The target was a β-hydroxyacyl-ACP dehydratase from an unclassified member of the Bdellovibrionales, and the sequence may represent a single domain. The site considered here comprised a stretch of β-strand together with neighbouring helices and loops.

Target sequence: MLWYLLDRITECDPGKTITATKCFTRSEEIFQHHFINYPIVPGVLQIEMIAQAGGKCIKIYNENLAPALASVKNAKFYHSIFPGDKCEIKAEITQLTSQYARCSGIITVDGEKKSSAEILYSFLDPKITAKLVQDEIVKEWKEKQGI

Starting minibinder, 79 residues: HSSEALRGLEVEVKDGELTLSFEAPEDYDEYMRRLFYAEILIWEAPGKATEEEAREAVRLLREGRNDEFDRLVDRVFSR

The two are predicted to dock like this:
């Protein structure tokens, strides 16, 4: 089961770069299983955090695109992320075509790099995406920007 | 050490640093859930999962043998 893994967008140059934040707390369910006496944020969730950030950057650029993670390359985990950490997720869209997109992303806490990954996106059928719930994080960003 | 690379999931642990690469299948949400457990098995060598169990989990995931993967995970976490 995937969680809602970004709390807010702090900066966005649509289709090019995005910065978002996520705070983790001790009481979150993920720490009940990974690990009871050593709670850390799993690397797979960090990959999904980067993927969600890049996907939102693309979606803000063109709401008719529906980015879906197609592959991950070189996801690396340098240091653990703990409860109480405020993560900053930065993603750069390195390629954006009509058929696919790529991003390169990192997660930092207090300026220290925790993880990085390269994400390849494919685009879903627009008919499928017409049933998706509106992205509240993107909506909040657009409202703050007056768009 | 096998010379034949399996398409999809690549896992490397070097100097305590994990590197992952993978291609997302159609059942992405369930794949990511399984990959989460595979990551746990990779790091749980003392007292929980053996190295052989971690390697088997990665192999089962690469080969799409999801029922066998789920049974392995259940076995490890039930003891």
């Amino acid at each position: 089961m995937l969680w809602y893994l970004l709390d807010r967008i702090t900066e966005c140059d649509p289709g090019k770069t995005i910065t978002a934040t996520k705070c983790f707390t001790r009481s979150e369910e993920i720490f009940q299983h990974h690990f009871i006496n050593y709670p850390i944020v799993p690397g797979v969730l960090q990959i999904e955090m980067i993927a969600q950030a890049g996907g939102k950057c693309i979606k803000i650029y063109n709401e008719n695109l529906a980015p879906a993670l197609a592959s991950v390359k070189n996801a690396k985990f340098y240091h653990s992320i703990f409860p109480g950490d405020k993560c900053e997720i930065k993603a750069e869209i390195t390629q954006l075509t009509s058929q696919y997109a790529r991003c390169s992303g990192i997660i930092t806490v207090d300026g220290e790099k925790k993880s990085s990954a390269e994400i390849l996106y494919s685009f879903l059928d627009p008919k499928i995406t017409a049933k998706l719930v509106q992205d509240e994080i993107v909506k909040e960003w657009k409202e703050k920007q007056g768009i | 050490h096998s010379s034949e690379a399996l398409r999809g999931l690549e896992v490397e642990v070097k100097d305590g640093e994990l590197t992952l690469s993978f291609e997302a299948p159609e059942d992405y949400d369930e794949y990511m859930r399984r990959l989460f457990y595979a990551e746990i098995l990779i790091w749980e060598a003392p007292g929980k999962a053996t190295e052989e169990e971690a390697r088997e989990a990665v192999r089962l995931l690469r080969e799409g043998r999801n029922d066998e993967f789920d049974r392995l995970v259940d076995r490890v976490f039930s003891r």

No binder described here was made or assayed, and all structures and effects on binding were computed. Each variant was built on, and compared with, the best design so far (the incumbent).

## Variant 1: A24F, E39Q

A24F with E39Q weakened predicted affinity. The mutations enlarged a binder loop residue and removed a charge from helix 1. Neither the starting design nor the variant could be placed reliably on the target, so no contacts explained the loss.

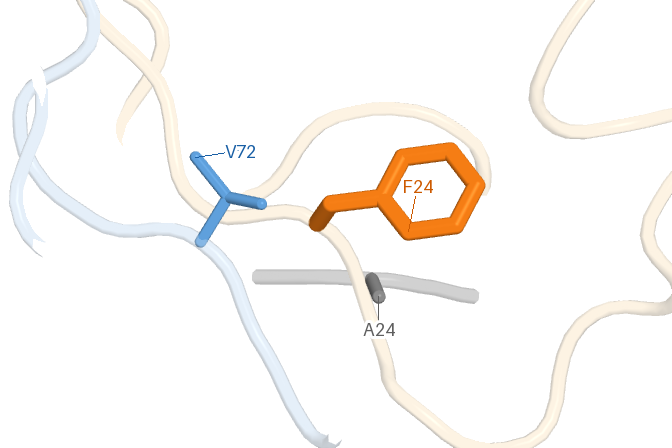
A24F near target Val72, with the previous binder overlaid on the new pose (old side chain gray, new orange, target residues blue). In every panel, a dashed line is a polar contact in that particular model; the text follows the consensus of the predictions, so the two can differ.

## Variant 2: L20V, S21W

L20V and S21W probably cost affinity, according to the prediction. They shortened one side chain of binder strand 2 and greatly enlarged the next. The binding mode remained uncertain, as did the cause.

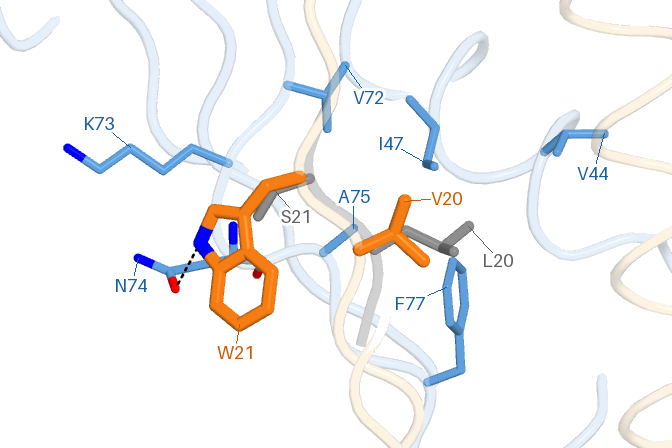
L20V and S21W with target Val44, Ile47, Val72 to Ala75 and Phe77.

## Variant 3: L6F, E44Q

The L6F/E44Q variant was predicted to bind far more avidly than the incumbent, and replaced it. A defined binding mode emerged, in which Gln44 of binder helix 1 lay against target Ile40 and hydrogen-bonded to target Ser80. A neutral amide may have suited this partly nonpolar spot better than a carboxylate. Binder Phe6, in a loop, made no persistent contact, but the two mutations were not separated.

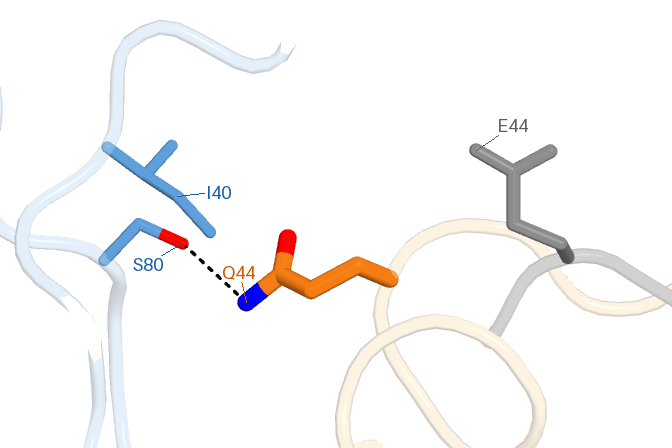
E44Q with target Ile40 and Ser80, the previous binder overlaid on the new pose.

## Variant 4: Y28Q, E39F

Introduced into helix 1, Y28Q and E39F produced a loss in modelled binding. Binder position 28 exchanged aromatic packing on target Leu69 for a hydrogen bond to its backbone. Position 39 gave up a hydrogen bond to the target Gly43 backbone and instead packed against target Gly43 and Phe77. Contacts shifted elsewhere too, including loss of the bond to target Ser80, so neither mutation could be singled out.

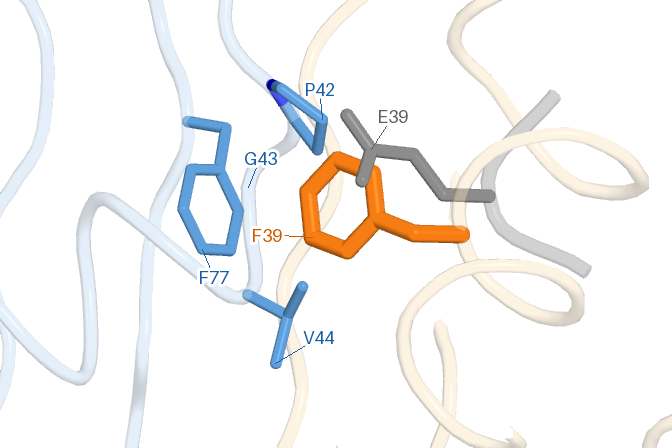
E39F with target Pro42, Gly43, Val44 and Phe77.

## Variant 5: F22L

F22L greatly weakened predicted binding. Phe22, in binder strand 2, had packed against target Ile47 and Val72 and paired with the Val72 backbone. With leucine, the binder no longer docked reliably. Because leucine can form the same backbone bonds, the larger aromatic side chain was probably what anchored the strand.

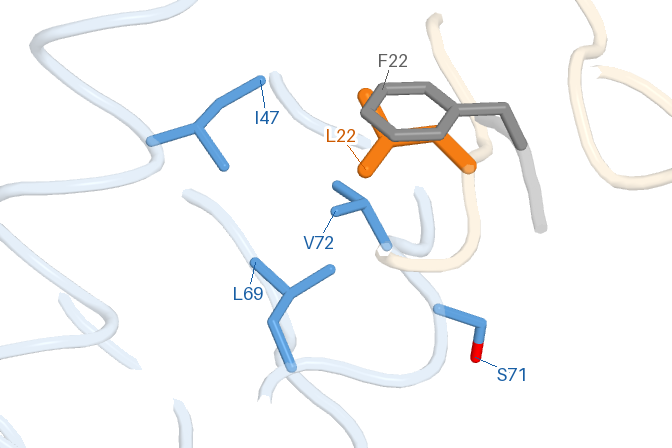
F22L overlaid on the earlier pose, with target Ile47, Leu69, Ser71 and Val72.

## Variant 6: E39G, F77I

E39G with F77I sharply reduced predicted affinity. Binder Glu39 had hydrogen-bonded to the target Gly43 backbone, and binder Phe77, in helix 3, had rested on target Phe35 and Ile36. The variant had no dependable pose. Loss of either contact, or destabilization of helix 1 by glycine, could have been responsible.

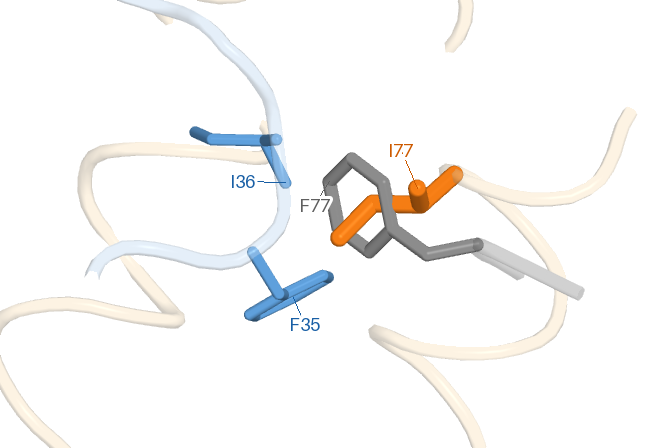
F77I overlaid on the earlier pose, with target Phe35 and Ile36.

## Variant 7: F36L, A45I

For F36L and A45I, the prediction pointed to a large loss in affinity. Phe36 of binder helix 1 had contacted target Ile40 and Pro42, while binder loop residue Ala45 had sat against target Tyr38. The binding mode again became uncertain. Leucine may have fitted poorly, or isoleucine may have crowded the tyrosine.

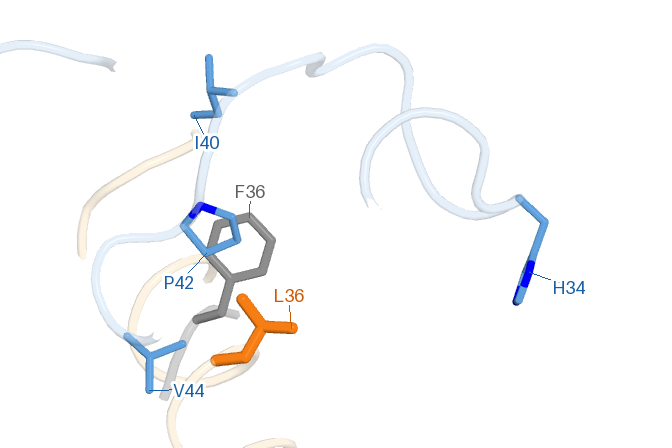
F36L with target His34, Ile40, Pro42 and Val44.

## Variant 8: T19D

The T19D variant was expected to bind less avidly than the incumbent. Thr19, in binder strand 2, had packed against target Asn74 and Lys76, whereas aspartate only grazed target Ala75 and Lys76. Contacts with target Ile40 and Ser80 also lapsed elsewhere. Threonine's packing and preference for β-strands apparently mattered more than a negative charge near the lysine.

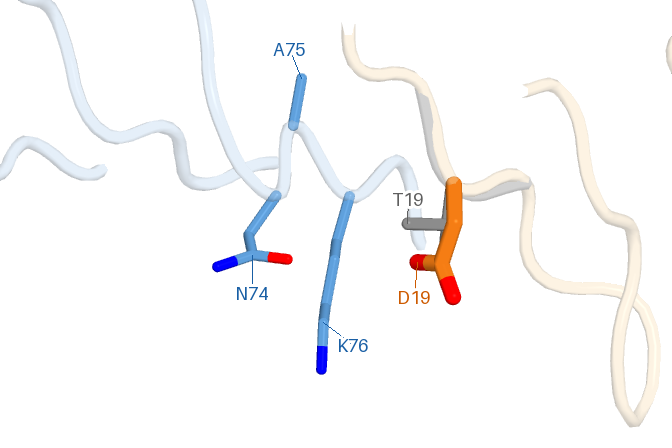
T19D with target Asn74, Ala75 and Lys76.

## Variant 9: F36M

In the incumbent, F36M produced a gain in predicted binding and was carried forward. Where phenylalanine had touched target Ile40 and Pro42, methionine reached Pro42, Val44 and Leu45. Binder Glu39 added packing on target Pro42 and a hydrogen bond to the target Val44 backbone, although several other contacts, including the Ser80 bond, were lost. A flexible, unbranched side chain probably followed this nonpolar surface better than a rigid ring.

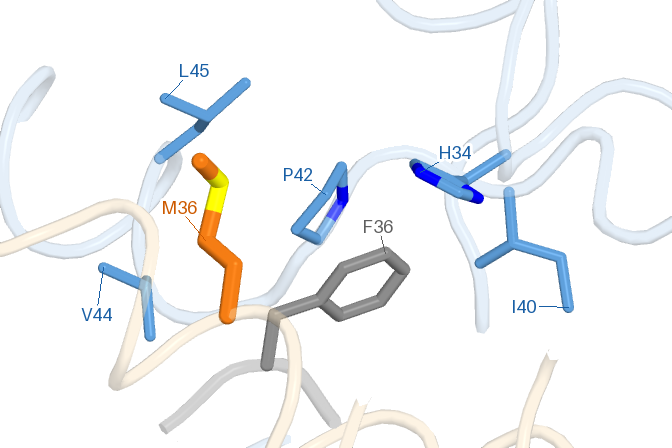
F36M with target His34, Ile40, Pro42, Val44 and Leu45.

## Variant 10: L20F, F77N

L20F and F77N together weakened modelled binding. At binder position 20, phenylalanine kept leucine's backbone pairing with target Asn74 and Ala75 and its packing on target Phe77. Binder position 77 went from brushing target Tyr38 to contacting target Phe35. These contacts did not account for the decline.

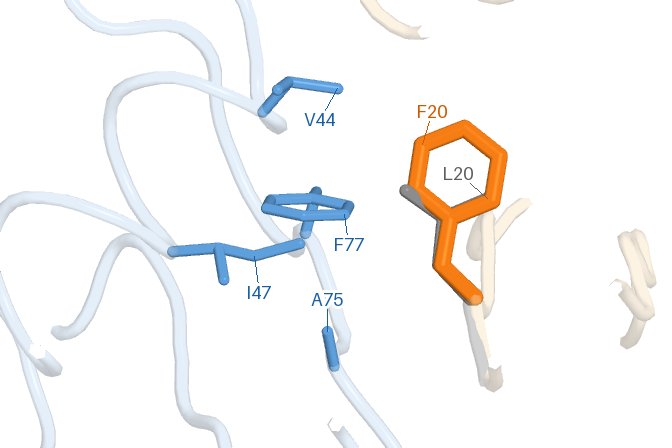
L20F with target Val44, Ile47, Ala75 and Phe77.

## Variant 11: E39M, I40M

E39M with I40M improved predicted affinity, and this variant became the incumbent. Binder Met39 traded Pro42 packing and hydrogen bonds to the target Gly43 and Val44 backbone for packing on target Gly43 and Phe77. Binder Met40 kept isoleucine's contact with target Phe35 and extended to Tyr38. Binder Tyr28 gained packing and a hydrogen bond with target Glu48, and binder Asp29 no longer lay close to that like charge.

Methionine plausibly suited these aromatic neighbours, but neither mutation was isolated. Phenylalanine at position 39 had reached the same target residues in variant 4 without an overall gain.

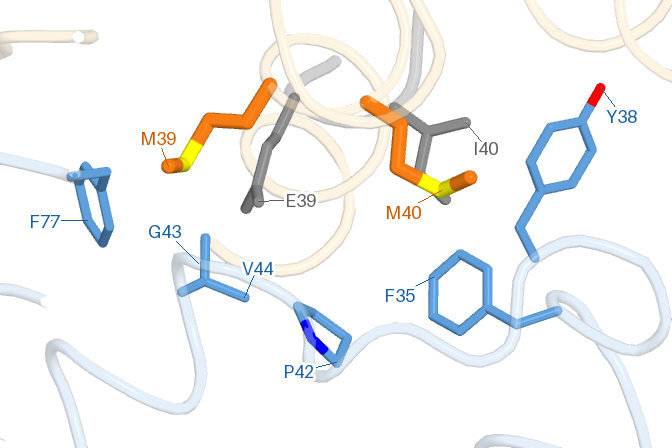
E39M and I40M with target Phe35, Tyr38, Pro42, Gly43, Val44 and Phe77.

## Variant 12: E30G

The computed effect of E30G was a probable loss in affinity. Neither residue at this helix 1 position made lasting contact with the target. Contacts nevertheless rearranged elsewhere, and binder Tyr28 lost its hydrogen bond to target Glu48. Glycine may have loosened the helix that presented the binding side chains.

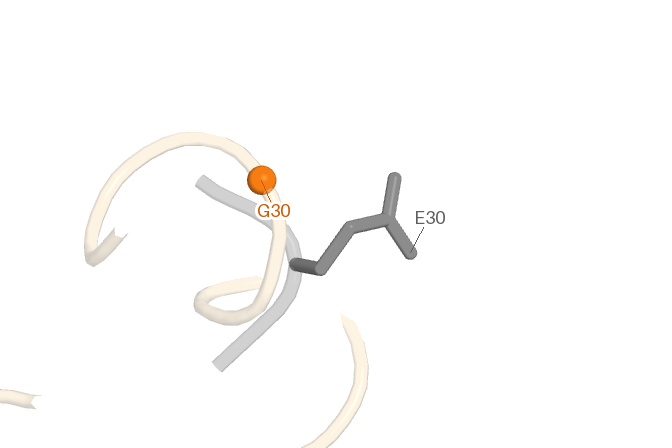
E30G, with the previous binder overlaid on the new pose and no target residue near enough to draw.

## Variant 13: E23Q, W43Y

The E23Q/W43Y variant was predicted to bind about as well as the incumbent, which was retained. Binder position 23, in strand 2, contacted target Ser71 with or without its charge. In binder helix 1, Trp43 had covered target Phe77, Tyr78 and His79, whereas tyrosine hydrogen-bonded to the Phe77 backbone. That bond may have offset the lost packing, which included binder Leu20's contacts with target Ala75 and Phe77.

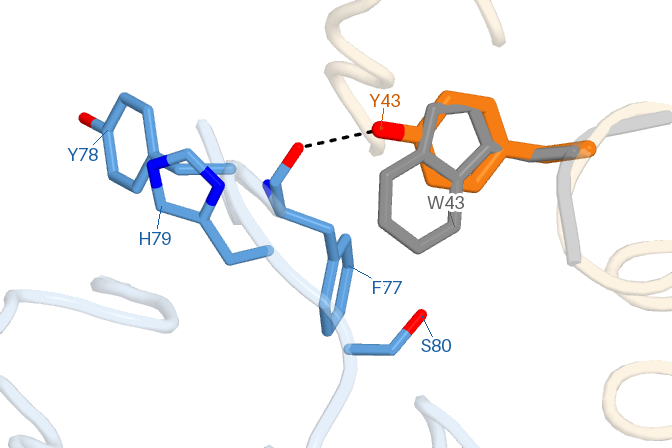
W43Y with target Phe77, Tyr78, His79 and Ser80.

## Variant 14: F6I, E17D

Introducing F6I and E17D produced a loss in predicted binding. Binder position 6 still had no stable target contact, and the shorter acid at position 17, in strand 2, still touched target Tyr78. Any effect was probably indirect, since binder Leu20 lost its packing and binder Lys48 left target Tyr38.

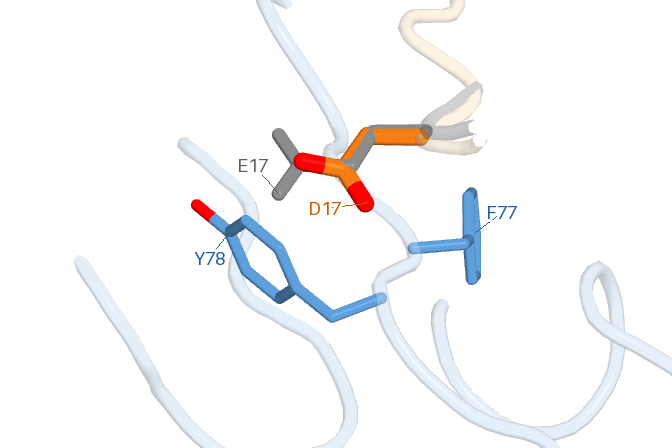
E17D with target Phe77 and Tyr78.

## Variant 15: T19Q, M36E

T19Q and M36E severely weakened predicted binding. Binder Gln19 stayed against target Lys76 and hydrogen-bonded to Asn74 instead of packing on it. Binder Glu36 kept methionine's contacts with target Pro42 and Val44, lost Phe35, and hydrogen-bonded to His34 and the Gly43 and Val44 backbone. Burying a carboxylate there may have cost more than those bonds returned, though T19Q could have contributed. Binder Asp29 also approached target Glu48 again, and binder Tyr28 lost its bond to that residue.

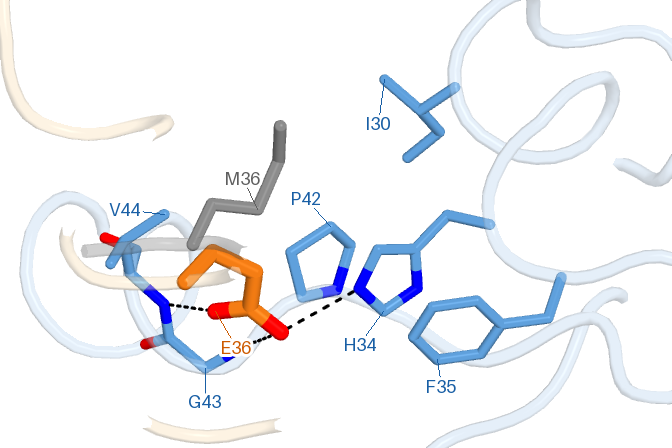
M36E with target Ile30, His34, Phe35, Pro42, Gly43 and Val44.

## Variant 16: S21N, Y37S

S21N with Y37S greatly lowered predicted affinity. Binder Asn21 preserved serine's hydrogen bond to the target Asn74 backbone, but neighbouring Leu20 lost its backbone pairing with that residue. Tyr37 of binder helix 1 had both packed against and hydrogen-bonded to target His34, whereas serine scarcely reached target Phe35. Either the missing tyrosine or the disturbed strand could have explained the drop.

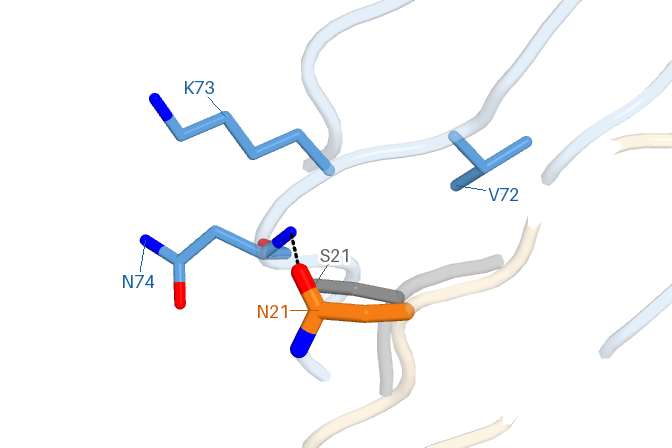
S21N with target Val72, Lys73 and Asn74.

## Final design and target preferences

The best design was variant 11, carrying L6F, F36M, E39M, I40M and E44Q. It had a confidently modelled interface and was predicted to bind far better than the starting design.

Final sequence: HSSEAFRGLEVEVKDGELTLSFEAPEDYDEYMRRLMYAMMLIWQAPGKATEEEAREAVRLLREGRNDEFDRLVDRVFSR

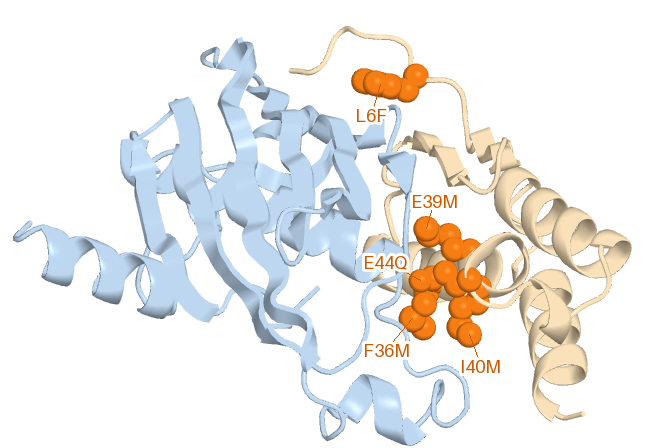
The final complex, with the target pale blue, the binder pale orange and side chains that differ from the start as orange spheres.

The predictions favored a binder strand paired with the target backbone, through binder residues 18, 20, 22 and 24, along target Ala70 to Phe77. Aromatic Phe22 against target Val72 was the clearest requirement, and threonine was preferred at binder position 19.

On helix 1, they favored flexible nonpolar side chains at binder positions 36, 39 and 40, with methionines covering target Phe35, Tyr38, Pro42 to Val44 and Phe77. Support was strongest for Met36, which was isolated. Less directly, they supported binder Tyr28 at target Glu48, Tyr37 at target His34, tryptophan or tyrosine at position 43, and neutral Gln44, which finally bonded to the target Val41 and Gly43 backbone.

Changes to avoid were leucine at binder position 22, aspartate at 19 and glycine in helix 1, even away from the interface. Evidence from paired mutations also argued against a charge at 36, a small residue at 37, a bulky one at 45 and an acid close to target Glu48.